Client: The binder covers a largely hydrophobic, helical patch and its neighbouring loops on a DUF1365 domain-containing protein from the PVC group.

The target is: MKSRIYNGKMMHARQTPVRHSFSFPFYFYAIDIDELPELDRKVKGFGYNRWNPVCLRDSDYLRESGGFRERLSKFIDTSELDRIVLVTVARFIGKVFNPVSFYYGLRKDGSPACMVAEVNNTFGERHLYVMEPEGTFPLECKHMKQFHVSPFNDMKGNYEFTFSEPGEDLKIGIKLIRNGEVVMDAAMWGIGDELTTANLWKTVLWHPFTAALTMPRILWQAAVLHLKMKLPVFKHPQPDNPMTIKAKA

The starting design, a 68-residue minibinder, is: SPFSYEELLQDPEYKAIFRAAEKALDNGDYDEGRRLLLQLVEFYPEEVQEQARLIIDLYLKYVPADNQ

Folding the sequences together gives this model.
């Protein structure tokens, strides 16, 4: 199967108004969405739309029910896509903290036709950033169709994304630019293996004994600091972009 | 007493147990591997030990069964 698990690092840095940075060990998945039924059947302790210690649920992604291809087709032209690769953090013991997920829309030749970033805010809203890349991997995407307005209310800010090809390693970068300055910089990077029972549980097992047993505090501190950095946003504007996805209450 | 993760990673006893546990699991000696992993857990603050034991149990539930 083409789906992989990556073991590596996440970095999060905010440059203004107060400089804060965190770097921590991190693992994540790159899932070929067409493989989800087979992964559910073959990978022990992994589930798709059902309970297992590690699981991926459709309800954690996009706003509507149905298959990923159907739901994505409302925002992008899926007719030329051979594969869709979802880069995400799955649920572990019923819990997920997933501020952003990425969709690689790949042609039959493996070239990128589109890239999608799904950003979850602290108000439960989901925002899609759709990018039509120029050229091949590695990509730098500075121009995008915004189907959702950022709830951070900096109308002057925009995201820039960088994408490597999903392979033996994977790196994704995010920058938030405001007034020509980088306000926030985040990256995730890892070395990947096929998503098998052995590789899944080897990754999950050893993650706590390198740095991860202290990660809940670090992740909680990063989430709290991210919320505090959003406190200057005193309004939650009603989206006037028809492509904005609202989370269920 | 204060916990220092950086000091733990440099502890020779911790490193030796970590490598022995990895070797035991790689060789399929899951009883010895479990015993050594539980020793690693004891180096950590009590507040995280329950989650670590659960992860050990999940590994030992799924990985040996998949190899059959």
């Amino acid at each position: 199967m083409k789906s992989r698990i990556y073991n590596g690092k996440m970095m999060h840095a905010r440059q203004t108004p107060v400089r804060h940075s965190f770097s921590f060990p991190f693992y994540f998945y790159a899932i070929d969405i067409d493989e989800l039924p087979e992964l559910d059947r073959k990978v022990k302790g992994f589930g798709y739309n059902r309970w297992n210690p590690v699981c991926l649920r459709d309800s954690d992604y996009l706003r509507e029910s149905g298959g990923f291809r159907e739901r994505l087709s409302k925002f992008i032209d899926t007719s030329e896509l051979d594969r869709i690769v979802l880069v995400t953090v799955a649920r572990f013991i019923g819990k997920v903290f997933n501020p952003v997920s990425f969709y690689y829309g790949l042609r039959k030749d493996g070239s990128p036709a589109c890239m999608v970033a799904e950003v979850n805010n602290t108000f439960g809203e989901r925002h899609l950033y759709v990018m039509e890349p120029e050229g091949t991997f590695p990509l730098e995407c500075k121009h995008m169709k915004q189907f959702h307005v950022s709830p951070f209310n900096d109308m002057k800010g925009n995201y820039e994304f960088t994408f490597s090809e999903p392979g033996e390693d994977l790196k994704i970068g995010i920058k938030l630019i405001r007034n020509g300055e980088v306000v926030m910089d985040a990256a995730m990077w890892g070395i990947g293996d096929e998503l098998t029972t052995a590789n899944l549980w080897k990754t999950v097992l050893w993650h706590p004994f390198t740095a991860a047993l202290t990660m809940p505090r670090i992740l909680w501190q990063a989430a709290v600091l991210h919320l505090k950095m959003k406190l200057p946003v005193f309004k939650h504007p009603q989206p006037d972009n028809p492509m904005t996805i609202k989370a269920k209450a | 007493s204060p916990f220092s993760y950086e000091e733990l990673l440099q502890d020779p006893e911790y490193k030796a147990i970590f490598r022995a546990a990895e070797k035991a699991l790689d060789n399929g000696d899951y009883d010895e591997g479990r015993r050594l992993l539980l020793q690693l857990v004891e180096f950590y603050p009590e507040e995280v030990q329950e989650q670590a034991r659960l992860i050990i149990d999940l590994y030992l539930k799924y990985v040996p069964a998949d190899n059959q």

How does it sit there?

Consultant: Every structure and binding effect described here is computed, and none is measured. The binder's fourth helix lies along the target's Trp201, Val204 and Leu205 and reaches Pro53 and Phe92. Its second and third helices meet the target's Trp206. Each step is compared with the working design, meaning the best so far.

Client: Take p.Glu22Phe, in the binder's second helix, where the glutamate rests against the target's Trp206. What happens?

Consultant: Computed binding goes down, and the variant cannot be placed reliably. A ring beside a tryptophan sounds attractive, but this position may prefer a polar side chain.

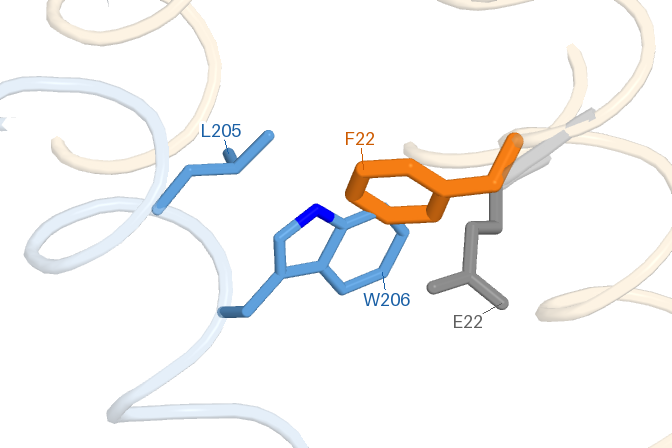
The replacement p.Glu22Phe, overlaid on the earlier pose near Leu205 and Trp206, with the old side chain gray, the new one orange and target residues blue. In every panel, a dashed line is a polar contact in that particular model; some don't hold up in repeat predictions, and the text doesn't count them.

Client: The binder's Leu58, in the fourth helix, touches the target's Pro53 and Trp201. What about p.Leu58Ala?

Consultant: That is a predicted loss, with no dependable pose. Alanine's methyl group probably cannot fill the space between those two rings.

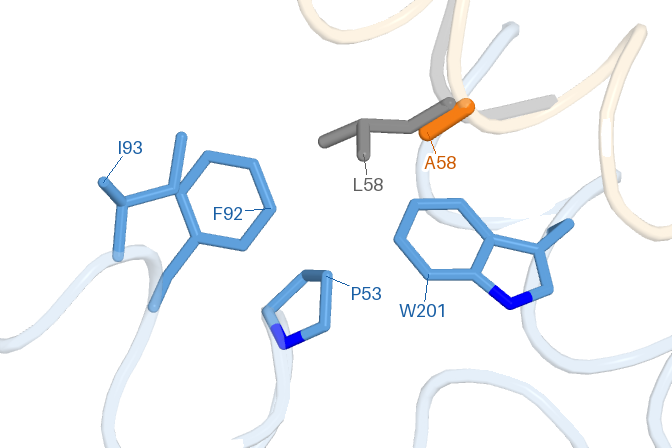
The replacement p.Leu58Ala, with the target's Pro53, Phe92, Ile93 and Trp201.

Client: Next door, the binder's Tyr59 lies against the target's Trp201, Lys202 and Leu205. How does p.Tyr59Glu fare?

Consultant: Computed binding falls sharply, and the docking becomes uncertain. Glutamate could in principle pair with the lysine, but it likely gives up broad hydrophobic contact and puts a charge against nonpolar side chains.

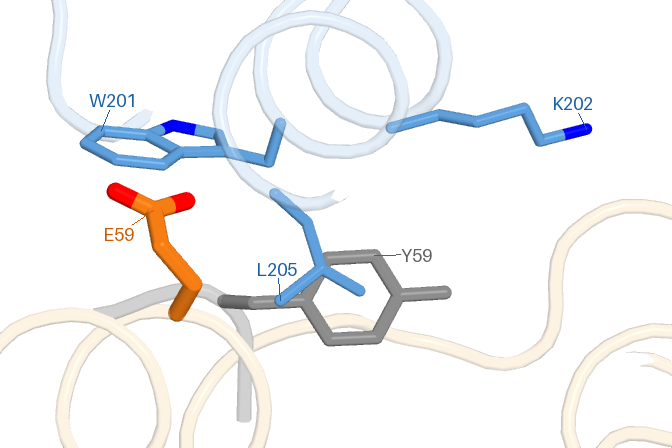
The replacement p.Tyr59Glu, overlaid on the earlier pose beside the target's Trp201, Lys202 and Leu205.

Client: Ala21, in the binder's second helix, only grazes the target's Trp206. What does p.Ala21Trp do?

Consultant: It brings a large predicted loss and no trustworthy placement. There may be too little room for so big a ring, either at the interface or among the binder's own helices.

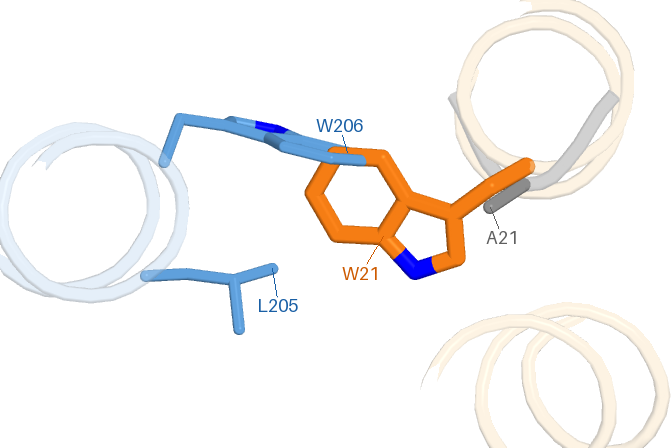
The replacement p.Ala21Trp, overlaid on the earlier pose near the target's Leu205 and Trp206.

Client: In the binder's first helix, Tyr5 contacts the target's Thr210. And p.Tyr5Met?

Consultant: Computed binding is essentially unchanged, so tyrosine stays. The methionine meets the target's Pro25 and Phe209 instead, apparently trading one contact for others of similar worth.

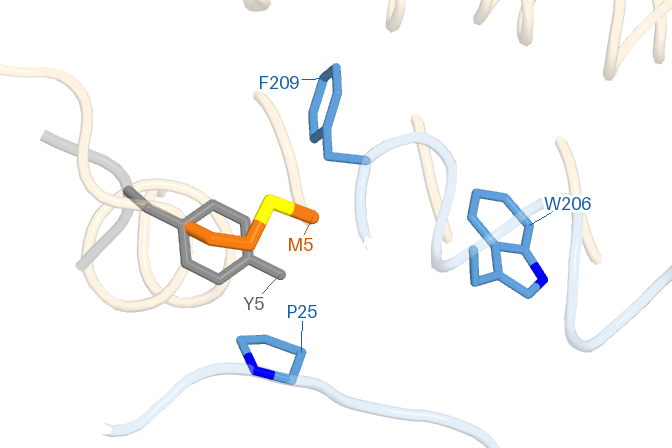
The replacement p.Tyr5Met, with the old binder overlaid on the new pose near the target's Pro25, Trp206 and Phe209.

Client: Back at the binder's Ala21, on the fringe of the target's Trp206, what comes of p.Ala21Met?

Consultant: A predicted loss, milder than with tryptophan, and the pose is doubtful. Methionine's flexibility may ease the crowding without removing it.

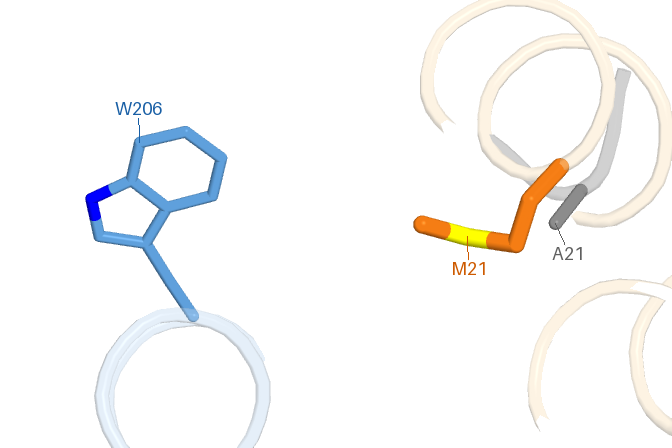
The replacement p.Ala21Met, beside the target's Trp206.

Client: And p.Ala21Thr, at that same glancing contact?

Consultant: Computed binding drops steeply, again without a secure pose. Threonine is smaller than methionine yet fares worse, so size cannot be the whole explanation. It branches next to the backbone and suits helices poorly, which suggests that alanine serves both a tight space and the helix itself.

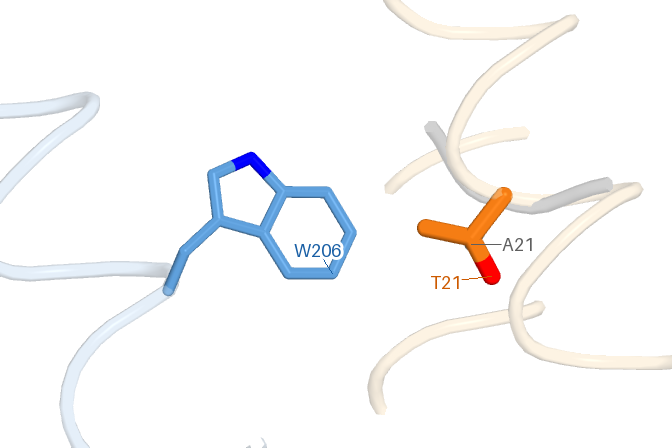
The replacement p.Ala21Thr, overlaid on the earlier pose beside the target's Trp206.

Client: Val63, in the binder's fourth helix, sits against the target's Trp201. What follows from p.Val63Phe?

Consultant: The predicted loss is large, and no convincing complex emerges. Both residues are hydrophobic, so shape is the likelier problem: the ring may hold the helix away from the target.

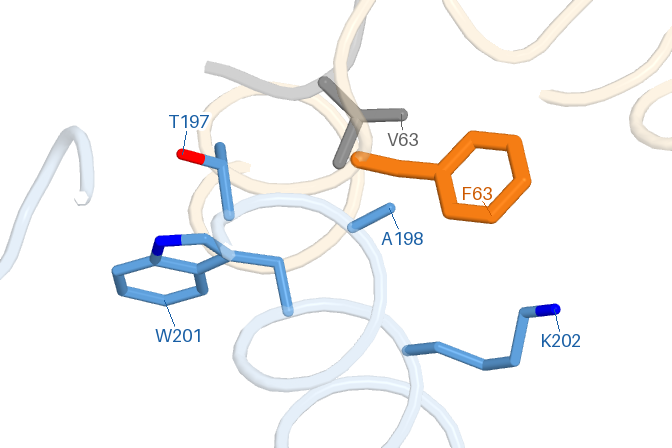
The replacement p.Val63Phe, overlaid on the earlier pose near the target's Thr197, Ala198, Trp201 and Lys202.

Client: What about p.Tyr59Ile, at the binder tyrosine that spans the target's Trp201, Lys202 and Leu205?

Consultant: Computed binding goes down, though less than with glutamate, and the placement is unreliable. Keeping a hydrophobic side chain seems to limit the damage, but isoleucine probably lacks the ring's reach and flat face.

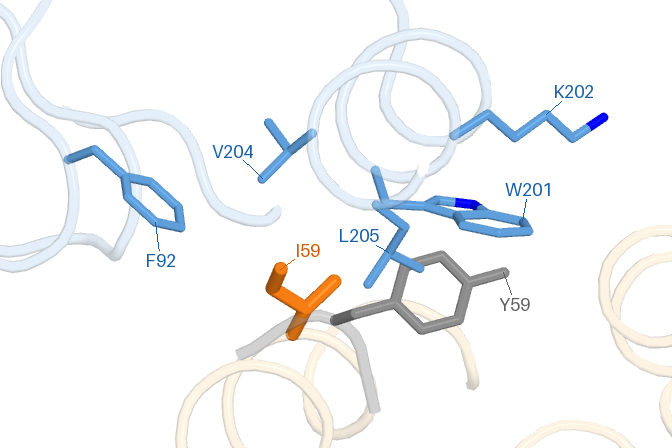
The replacement p.Tyr59Ile, with the target's Trp201, Lys202 and Leu205 among its neighbours.

Client: Near the end of the binder's fourth helix, Asp66 touches the target's Thr197. How does p.Asp66Phe turn out?

Consultant: As a large predicted loss, with no credible pose to inspect. Several target lysines lie nearby, so an acid plausibly suits this polar rim better than a bulky, uncharged ring.

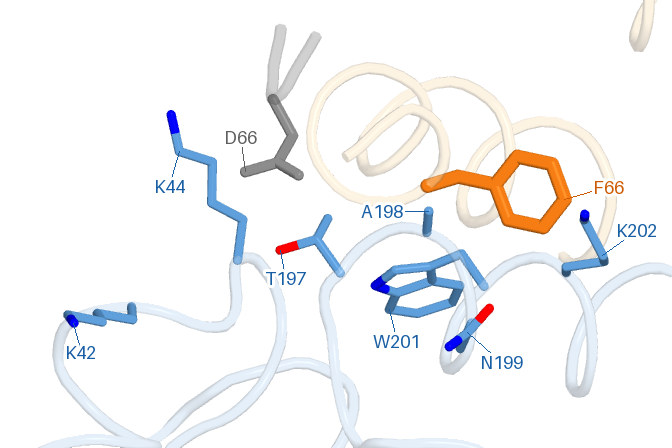
The replacement p.Asp66Phe, overlaid on the earlier pose near the target's Lys42, Lys44, Thr197 and Lys202.

Client: At that helix's other end, the binder's Val48 meets the target's Leu213. What of p.Val48Thr?

Consultant: Computed binding holds level, and valine is kept. Threonine still touches Leu213, and its similar shape seems to be enough despite the hydroxyl.

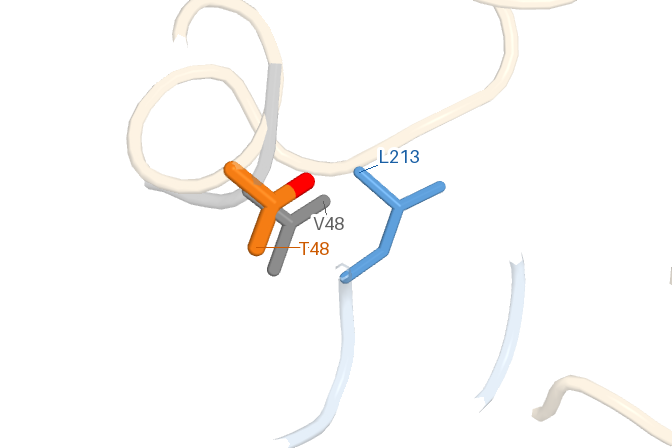
The replacement p.Val48Thr, beside the target's Leu213.

Client: Phe18, in the binder's second helix, leans on the target's Trp206. What does p.Phe18Glu give?

Consultant: A predicted gain, and this variant becomes the working design. Glutamate also lies against Trp206, so the contact needs no aromatic partner. A flexible, polar side chain may suit a partly exposed spot, though the contacts alone do not explain the gain.

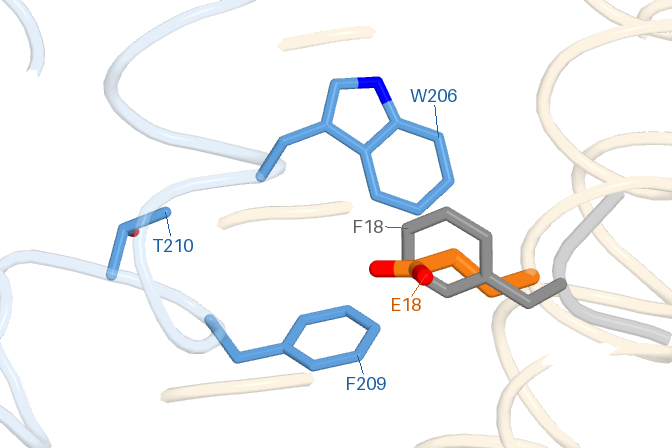
The replacement p.Phe18Glu, with the target's Trp206, Phe209 and Thr210.

Client: With the binder's Glu18 now against the target's Trp206, what if p.Glu18Lys reverses the charge?

Consultant: Computed binding goes up, and lysine is carried forward. It too rests on Trp206. Both charges improve on phenylalanine, so length and polarity may matter most, with lysine's longer carbon chain or its positive charge perhaps suiting the tryptophan ring better.

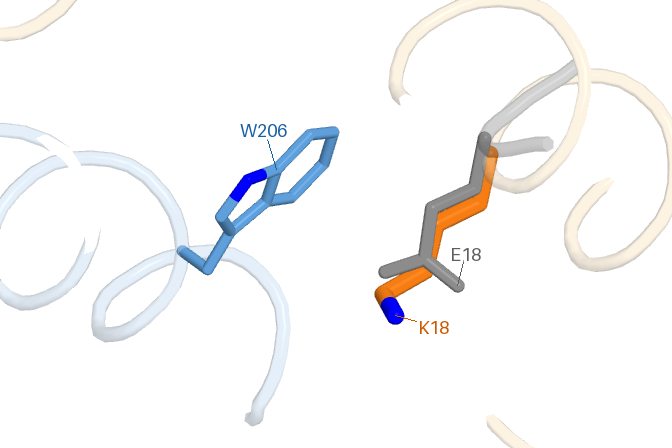
The replacement p.Glu18Lys, beside the target's Trp206.

Client: One helical turn along, the binder's Glu22 still contacts the target's Trp206. How about p.Glu22Asp?

Consultant: There is no real predicted change, so glutamate remains. Aspartate keeps the Trp206 contact. Given the earlier loss with phenylalanine, acidity appears more important than length, perhaps because the target's Lys202 is close.

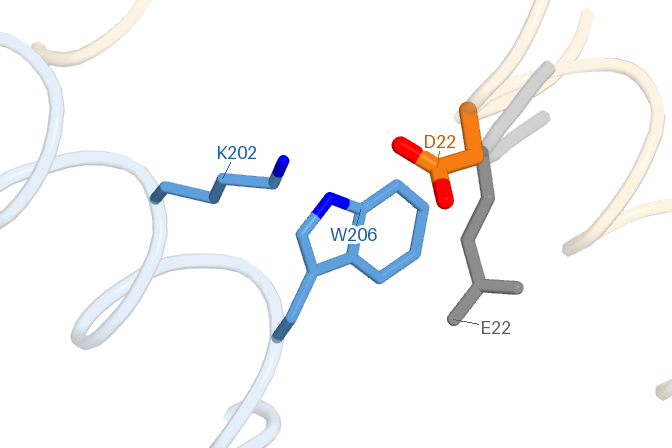
The replacement p.Glu22Asp, with the target's Lys202 and Trp206.

Client: Tyr62, in the binder's fourth helix, touches the target's Lys44, Gly45, Pro53 and Trp201. What is the effect of p.Tyr62Phe?

Consultant: Computed binding stays about where it is, and the working design keeps tyrosine. Phenylalanine reaches the same residues, which suggests the hydroxyl adds little.

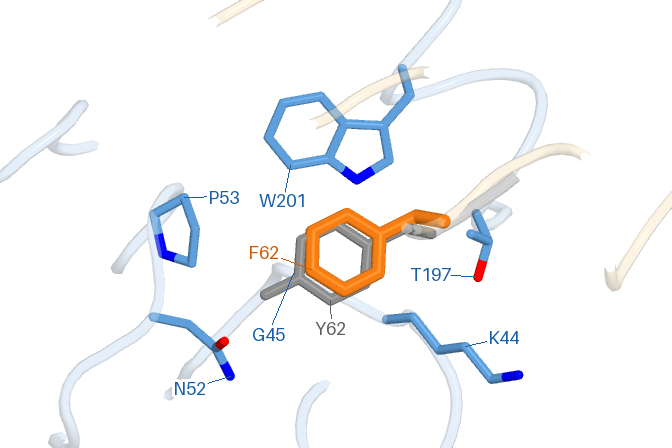
The replacement p.Tyr62Phe, with the target's Lys44, Gly45, Pro53 and Trp201 among its neighbours.

Client: Leu37, in the binder's third helix, lies against the target's Leu205 and Trp206. Where does p.Leu37Asn lead?

Consultant: To a predicted gain, and asparagine joins the working design. It keeps Leu205 but leaves Trp206, and the binder shifts. The binder's Leu40 also loses Trp206, while its Phe3, Tyr5 and Leu8 gain contact with the target's Phe209. The benefit may come from this reseating more than from any bond asparagine makes.

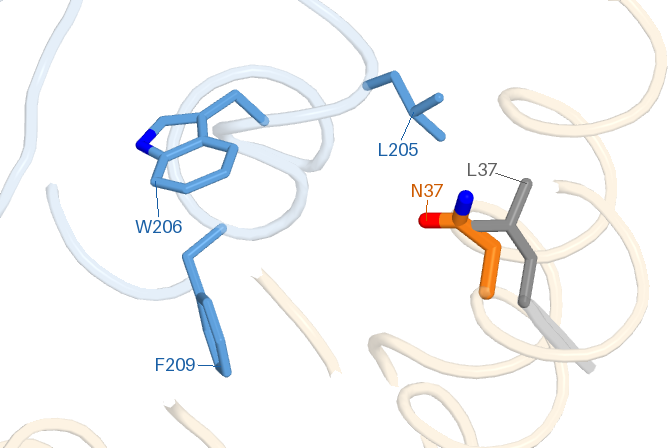
The replacement p.Leu37Asn, with the target's Leu205, Trp206 and Phe209.

Client: Which design comes out best overall?

Consultant: The one carrying p.Phe18Lys and p.Leu37Asn, a large predicted gain over the start, with a confidently modelled interface.

Its sequence is: SPFSYEELLQDPEYKAIKRAAEKALDNGDYDEGRRLNLQLVEFYPEEVQEQARLIIDLYLKYVPADNQ

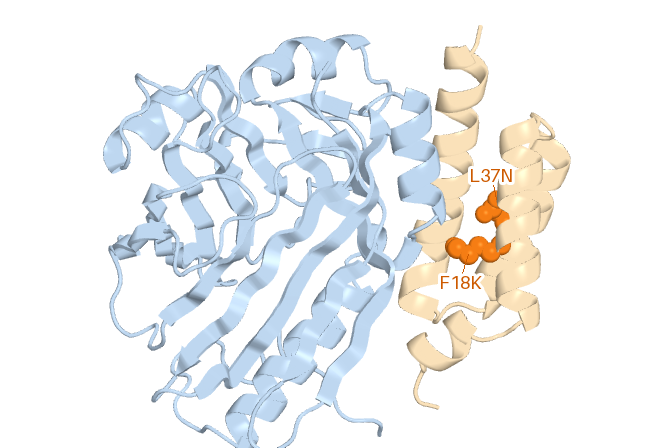
The whole final complex, with the target pale blue, the binder pale orange and the side chains that differ from the start as orange spheres.

Client: So what does this target want from a binder?

Consultant: The predictions favor a closely fitted hydrophobic face on the binder's fourth helix, around the target's Trp201. That means leucine's bulk at 58, tyrosine at 59, compact valine at 63 and either tyrosine or phenylalanine at 62. The binder's Ile55 contacts the target's Phe92, Val204, Leu205 and Pro208, although no step tests it.

Around that face they favor polar residues. In the final model, the binder's Lys18 lies on the target's Trp206 and hydrogen-bonds to its backbone. The binder's Glu22 and Asp26 form salt bridges with the target's Lys202, and its Asp66 forms one with the target's Lys44. Asparagine at binder position 37 accompanies a pose in which the binder's N-terminal residues gather around the target's Phe209.

Binder positions 5 and 48 look tolerant of the modest changes tried. The predictions argue against enlarging Ala21, shrinking Leu58, removing the ring at 59, or putting phenylalanine at 22, 63 or 66. Hydrophobic as this patch is, every replacement that brings an aromatic ring to a new position lowers computed binding.